Side-chain changes in a minibinder for ferrous iron transport protein A

The target is ferrous iron transport protein A from Peptoniphilus.

Target sequence: MLSLIMAPLNINFKVFKVKSLRNSDVTESHLANLGFVKGAIIKVISENDGNLIVSIKDARVAIGKDIAKKILVEEM

Starting binder sequence: SAPAAAARLLERVVDLAVRKYPLSSNDQRARMEEWLAGGDDEPTAEDIVESSKEIVKKYGDPELRRALDEFLARQ

In silico complex, binder last:
């Protein structure tokens, strides 16, 4: 398994789980509503000034590195 | 220590990947440094080795695989 912060760009991965977000202003519920759930297909599009732009559920979402550390992905 | 040895493996794997595949590994070294610094989510030795394995598998490159195999042979 790979932390999303380590994911090479433009390669599809599958979300394995989202770790606890206790020290974040983003909730697990909010990420789940955006599609960050086990089995979802995710791809990092770019990194910009400490944020990752990811493709999930046919949408592009910007997430911080602190959040990206907590998203575990696995190979398709 | 086991975490330090695993960190050296990942650093080598990332350095090779960035050198050989620069367009597809953009900022990988900086992201590795952020992850290994830890804070609230410091990775374990097992986490680091598993990340190294997935990176090696993703690129499918013999030089990266050799670096991983050499590390595992020393365990």
């Amino acid at each position: 398994m790979l932390s999303l912060i380590m994911a090479p760009l433009n390669i599809n991965f599958k979300v394995f789980k989202v770790k606890s977000l206790r020290n974040s202003d983003v909730t697990e519920s909010h990420l789940a509503n955006l599609g960050f759930v086990k089995g979802a297909i995710i791809k990092v599009i770019s990194e910009n000034d400490g944020n990752l732009i990811v493709s999930i559920k046919d949408a592009r979402v910007a997430i911080g590195k602190d959040i990206a550390k907590k998203i575990l992905v696995e190979e398709m | 220590s086991a975490p330090a040895a695993a960190a050296r493996l990942l650093e080598r794997v990332v350095d090779l990947a960035v050198r050989k595949y620069p367009l597809s590994s953009n900022d990988q070294r900086a992201r590795m440094e952020e992850w290994l610094a830890g804070g609230d989510d410091e990775p374990t030795a097992e986490d680091i080795v598993e990340s190294s394995k997935e990176i090696v598998k993703k690129y499918g490159d013999p030089e990266l695989r050799r670096a991983l195999d050499e590390f595992l042979a020393r365990q």

All structures and effects described here come from computation, not from experiment.

The first variant makes the change E34->D in the binder's second helix, where the glutamate rests against target I5 and K65, forms a salt bridge with K69 and lies near the like-charged D66. In this model, the change appears to leave the binder worse at binding the target. Its placement becomes uncertain, but the shorter aspartate may struggle to reach K69. The starting binder remains the best design so far, and each variant builds on it until one does better.

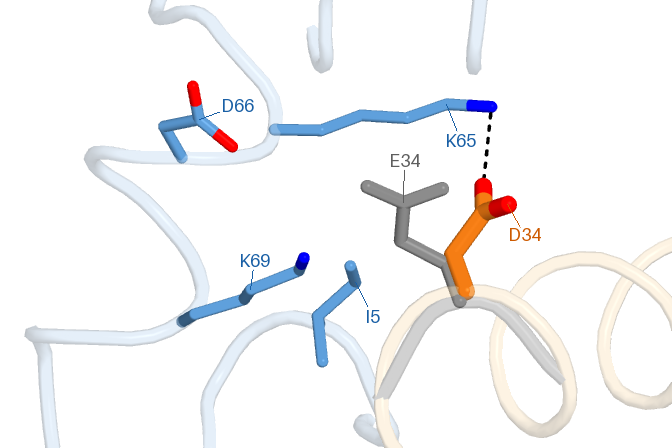
Binder change E34->D beside target I5, K65, D66 and K69, with the old side chain gray, the new one orange and target residues blue. Throughout, dashed lines are the polar contacts of just the one model drawn; the discussion ignores those that don't recur across predictions.

W35->I replaces a second-helix tryptophan that lies against target S3, I5 and M6. The predicted verdict on binding: greatly worsened. No reliable arrangement emerges, and isoleucine, though hydrophobic, probably cannot cover the surface that the broad ring does.

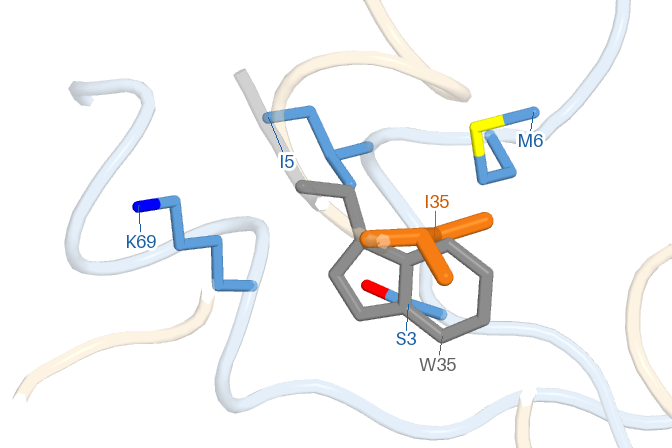
W35->I, overlaid on the earlier pose, with target S3, I5, M6 and K69.

On the same helix, R31->F replaces an arginine that touches target I5 and hydrogen-bonds to the backbone of I5 and A7. For this variant, predicted binding deteriorates sharply. The new contacts are uncertain, but a phenyl ring cannot donate those hydrogen bonds, and its rigid bulk may fit poorly.

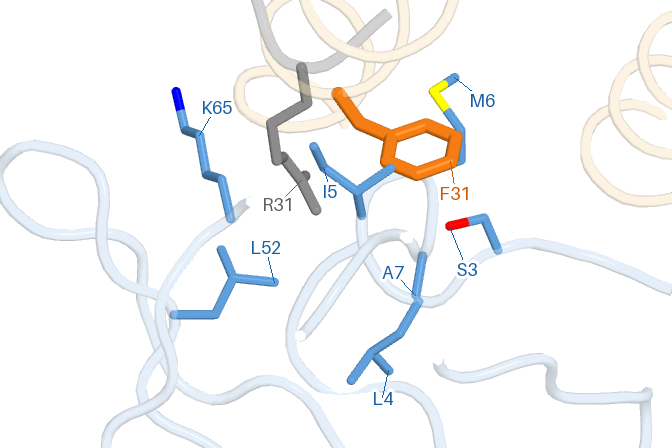
R31->F, overlaid on the earlier pose, with target I5, A7 and neighbors.

In the binder's third helix, E54->K reverses the charge of a residue resting on target L2. The change appears to leave the modelled binder worse at binding. The complex is not dependably placed, and the L2 contact alone does not explain the loss.

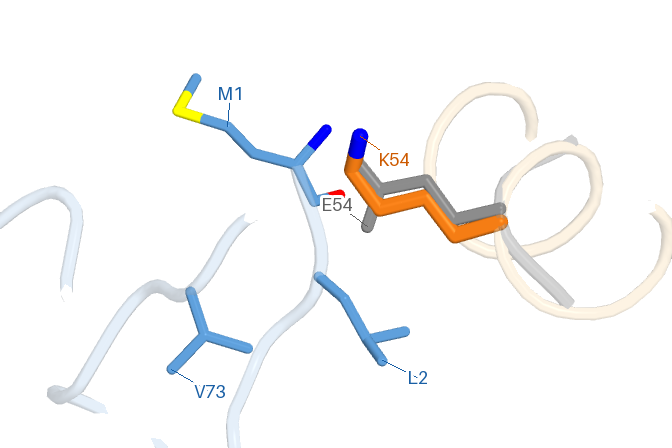
E54->K, overlaid on the earlier pose, with target M1, L2 and V73.

D40->V alters a binder loop residue that hydrogen-bonds to target N23. Computed binding comes out worsened, with no clear docking position. Valine cannot make that bond, and it may also suit the loop's shape less well than aspartate.

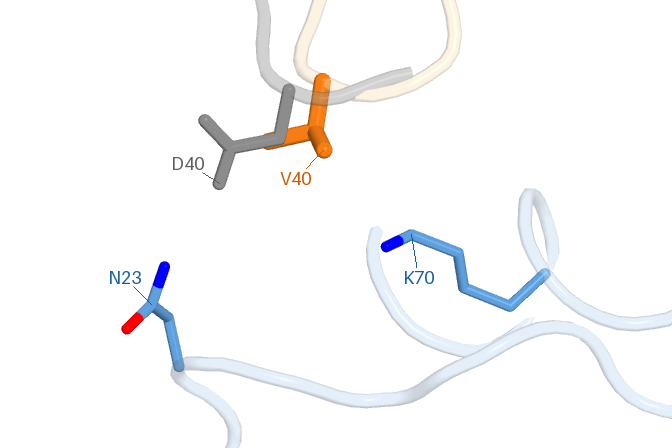
D40->V with target N23 and K70.

R31->K puts a different positive side chain where the binder meets the backbone of target I5 and A7. Binding is expected to deteriorate. Although the geometry is unresolved, lysine's single amino group probably cannot reproduce the spread of hydrogen bonds from arginine's flat guanidinium group.

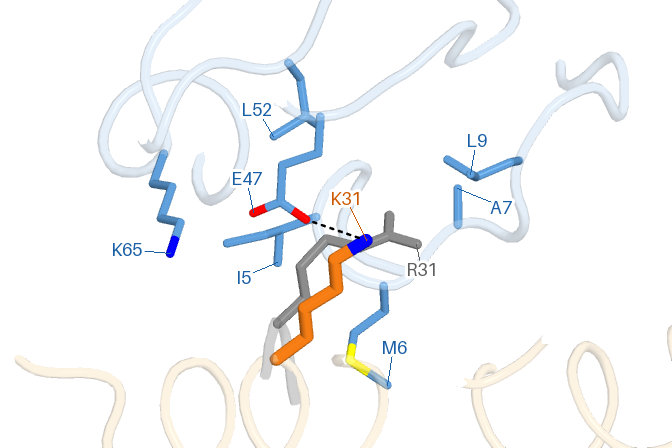
R31->K with target I5, A7, E47, L52 and neighbors.

V14->E changes a valine in the binder's first helix that only grazes target M6. In this model, the binder appears far worse at binding and finds no convincing position. A likely cause is the cost of placing a charge near the methionine or among the binder's own helices.

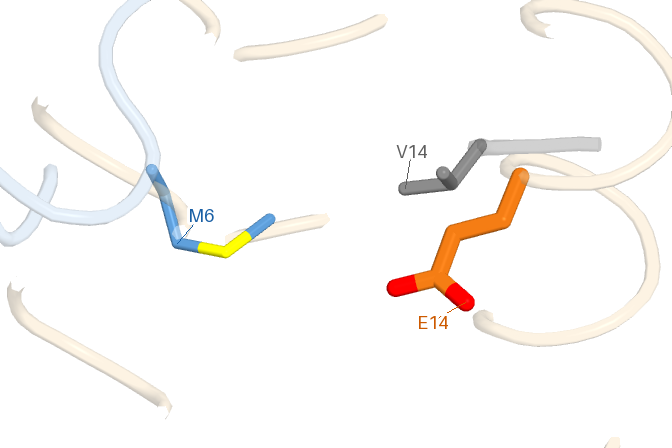
V14->E, overlaid on the earlier pose, with target M6.

R31->E swaps the arginine that bonds to the backbone of target I5 and A7 for an acid. The computed verdict: binding is much worsened. No trustworthy structure results, but glutamate cannot donate hydrogen bonds to backbone carbonyls and may be repelled by target E47.

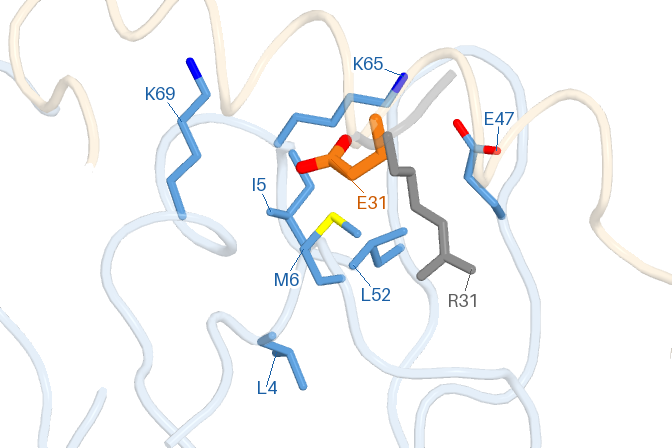
R31->E, overlaid on the earlier pose, with target I5, E47, L52 and neighbors.

K57->Y replaces a third-helix lysine that lies against target E75 and forms a salt bridge with it. For this variant, predicted binding falls steeply. Where the tyrosine settles is unclear, though losing the charge pair is a plausible cause.

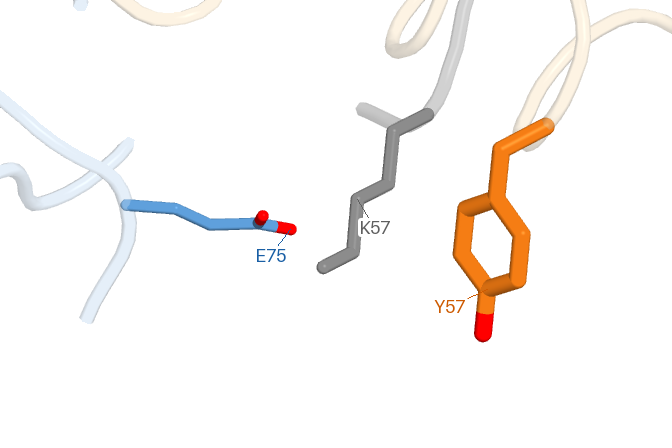
K57->Y, overlaid on the earlier pose, with target E75.

The next variant combines V14->L and Q28->Y. Binder V14 brushes target M6, while Q28, in the second helix, packs against M6 and hydrogen-bonds to its backbone. Together the changes appear to weaken modelled binding. The fit is uncertain; the larger side chains may crowd M6 or disrupt the bond, but neither can be blamed alone.

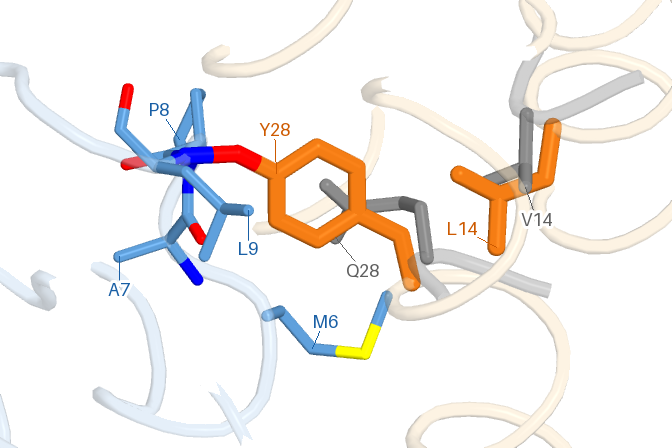
Q28->Y and V14->L with target M6, A7, P8 and L9.

R31->G with E54->A removes the binder side chain that bonds to the backbone of target I5 and A7 and trims the one touching L2. The prediction for binding: worsened. No firm pose is available. Lost hydrogen bonds and glycine's tendency to loosen helices could contribute, but the two changes cannot be separated.

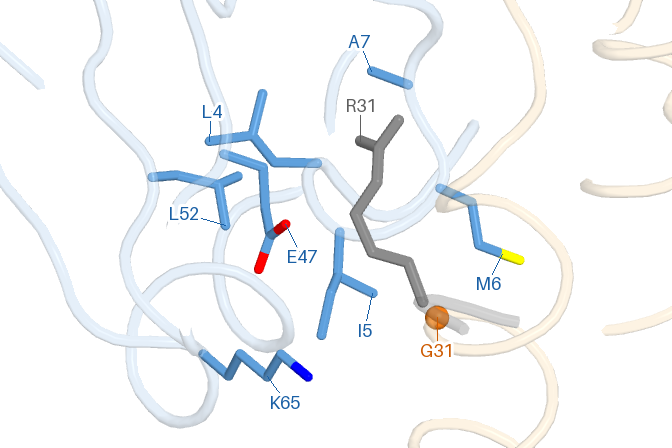
R31->G with target I5, A7 and neighbors.

Q28->V, made alone, replaces the glutamine that holds target M6 through packing and a backbone hydrogen bond. Binding is predicted to deteriorate greatly. The contacts cannot be read reliably, but short, nonpolar valine has no way to make that side-chain bond, which probably matters.

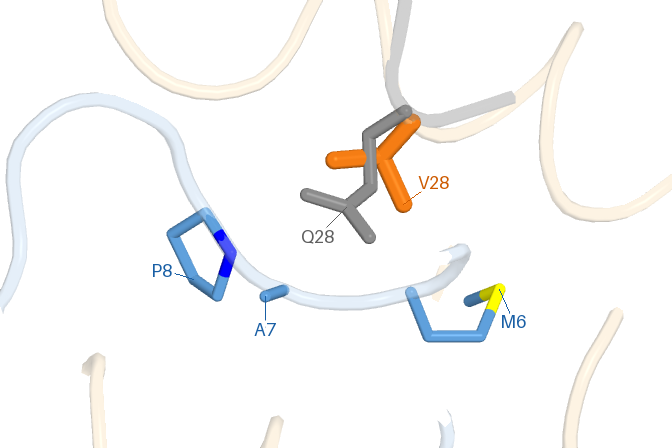
Q28->V with target M6, A7 and P8.

D27->S lies in the loop before the binder's second helix, where the aspartate presses against target E47, another negative residue. In this model, the change appears to leave the binder far better at binding. Serine still touches E47 and now hydrogen-bonds to it, so the gain likely comes from exchanging repulsion for a favorable polar contact. This becomes the best design so far, and S27 is carried forward.

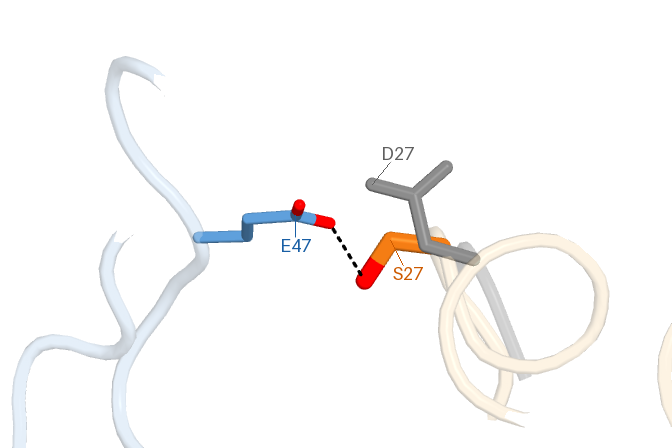
D27->S with target E47.

A30->R lengthens a second-helix residue that has no consistent contact with the target. The predicted verdict on binding: improved. The arginine forms a salt bridge with target E47, apparently complementing the same acid that binder S27 meets. The best design so far now carries both S27 and R30.

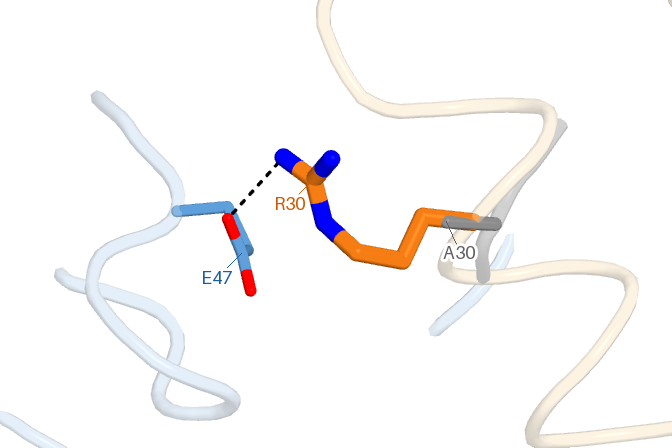
A30->R with target E47.

D40->A trims the binder's loop aspartate, which in this design has no lasting target contact. For this variant, computed binding deteriorates. Alanine makes no lasting contact either, while elsewhere binder E34 loses its packing against target I5. The effect may be indirect, through the shape of the loop, and D40 stays.

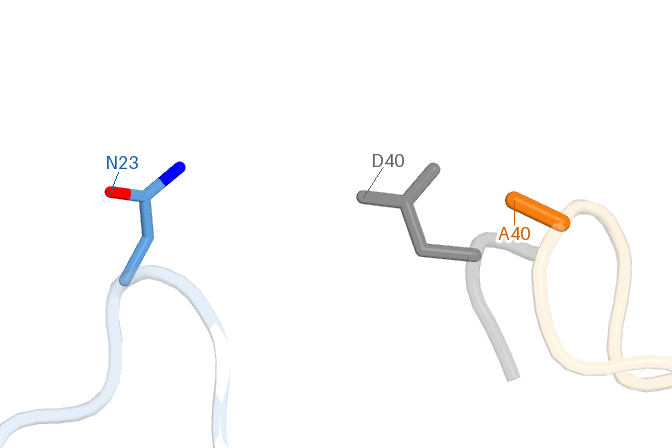
D40->A with target N23.

S24->A alters a binder loop residue whose backbone hydrogen-bonds to the backbone of target L9. The modelled binder appears much worse at binding and lacks a well-defined position. Alanine has the same backbone groups, so the contact alone does not explain this; serine's hydroxyl may help hold the loop in shape. S24 is kept.

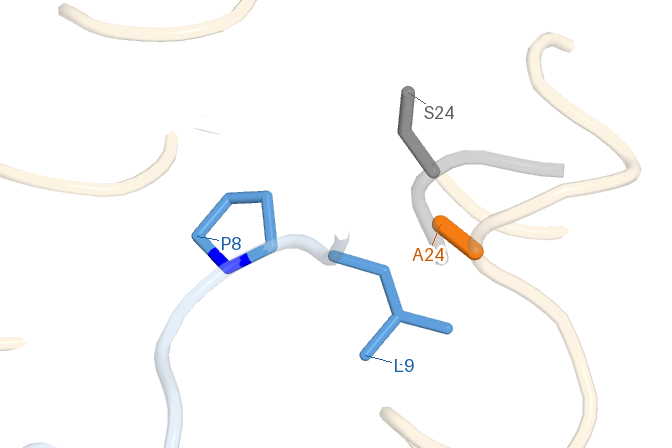
S24->A, overlaid on the earlier pose, with target P8 and L9.

W35->S removes the binder ring that now lies against target S3, I5, M6 and K69. Predicted binding comes out greatly worsened, with no credible docking. As with isoleucine, a smaller side chain probably leaves this patch uncovered, and the tryptophan is retained.

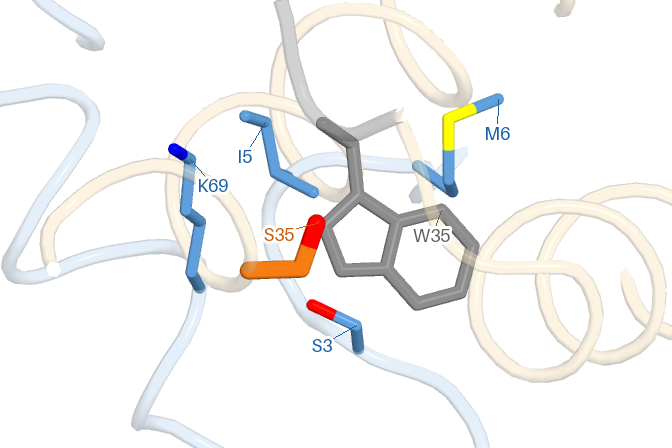
W35->S, overlaid on the earlier pose, with target S3, I5, M6 and K69.

Q28->L and E54->A come together. Binder Q28 touches target M6 and bonds to its backbone, while binder E54 rests on target M1 and L2. Binding is expected to deteriorate sharply. L28 still touches M6 but lacks the hydrogen bond, and A54 reaches only L2. Binder E34 gains a backbone hydrogen bond to target K69, but binder S51 loses its bond to the backbone of target S3, and binder I55 parts from target L2 and M6. The pair may shift the third helix, and neither change is kept.

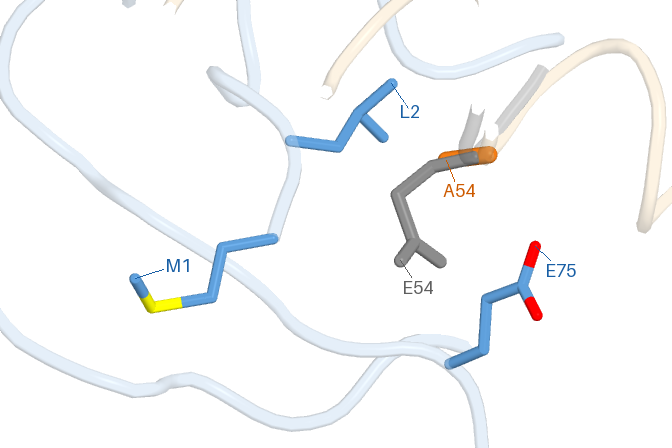
E54->A with target M1, L2 and E75.

N26->R and E50->A alter the binder's periphery, where N26, in a loop, skims target L9 and E50, in the third helix, skims target M1. In this model, the pair appears to leave the binder better at binding, and both changes are kept. The new residues make the same faint contacts, which do not explain the gain. A more positive overall charge might help, but neither change can be credited alone.

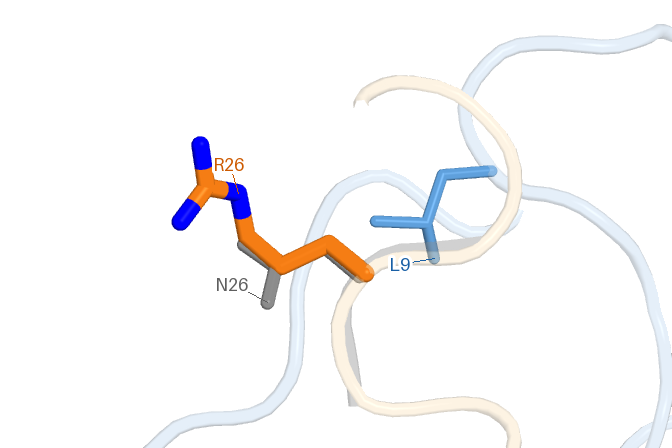
N26->R with target L9.

That variant is the best design overall. It carries N26->R, D27->S, A30->R and E50->A, has a confidently modelled interface and is predicted to bind far better than the starting binder.

Final binder sequence: SAPAAAARLLERVVDLAVRKYPLSSRSQRRRMEEWLAGGDDEPTAEDIVASSKEIVKKYGDPELRRALDEFLARQ

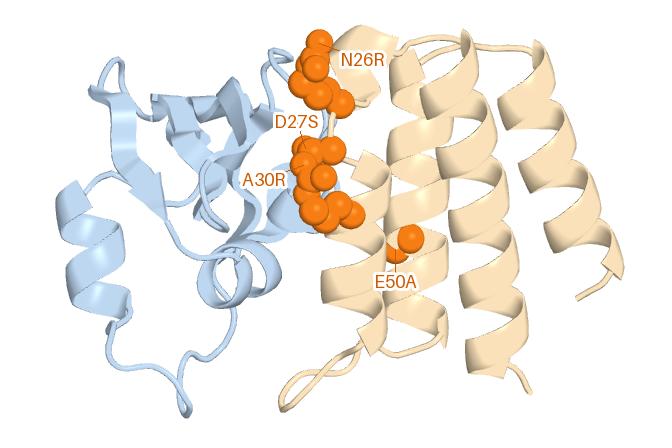
The final complex, with the target pale blue, the binder pale orange and side chains that differ from the start as orange spheres.

The predictions favor a binder that grips the target's N-terminal stretch through both packing and hydrogen bonds to its backbone. The binder's second helix carries much of this: a broad aromatic W35 covers target I5 and M6, R31 bonds to the backbone of target I5 and A7, and Q28 bonds to that of target M6. Binder L10, M32 and I55 add hydrophobic packing around the same methionine, though they are not varied here.

Around this center, the predictions favor complementary polar chemistry: a small, neutral hydrogen-bond donor at binder position 27 and an arginine at 30 facing target E47, and a lysine at 57 facing target E75. They also favor keeping binder S24, E34, D40 and E54, and taking R26 and A50 as a pair. They disfavor acids facing target E47 or at binder position 14, smaller side chains at 35, hydrophobic replacements at 28, and even lysine in place of the arginine at 31.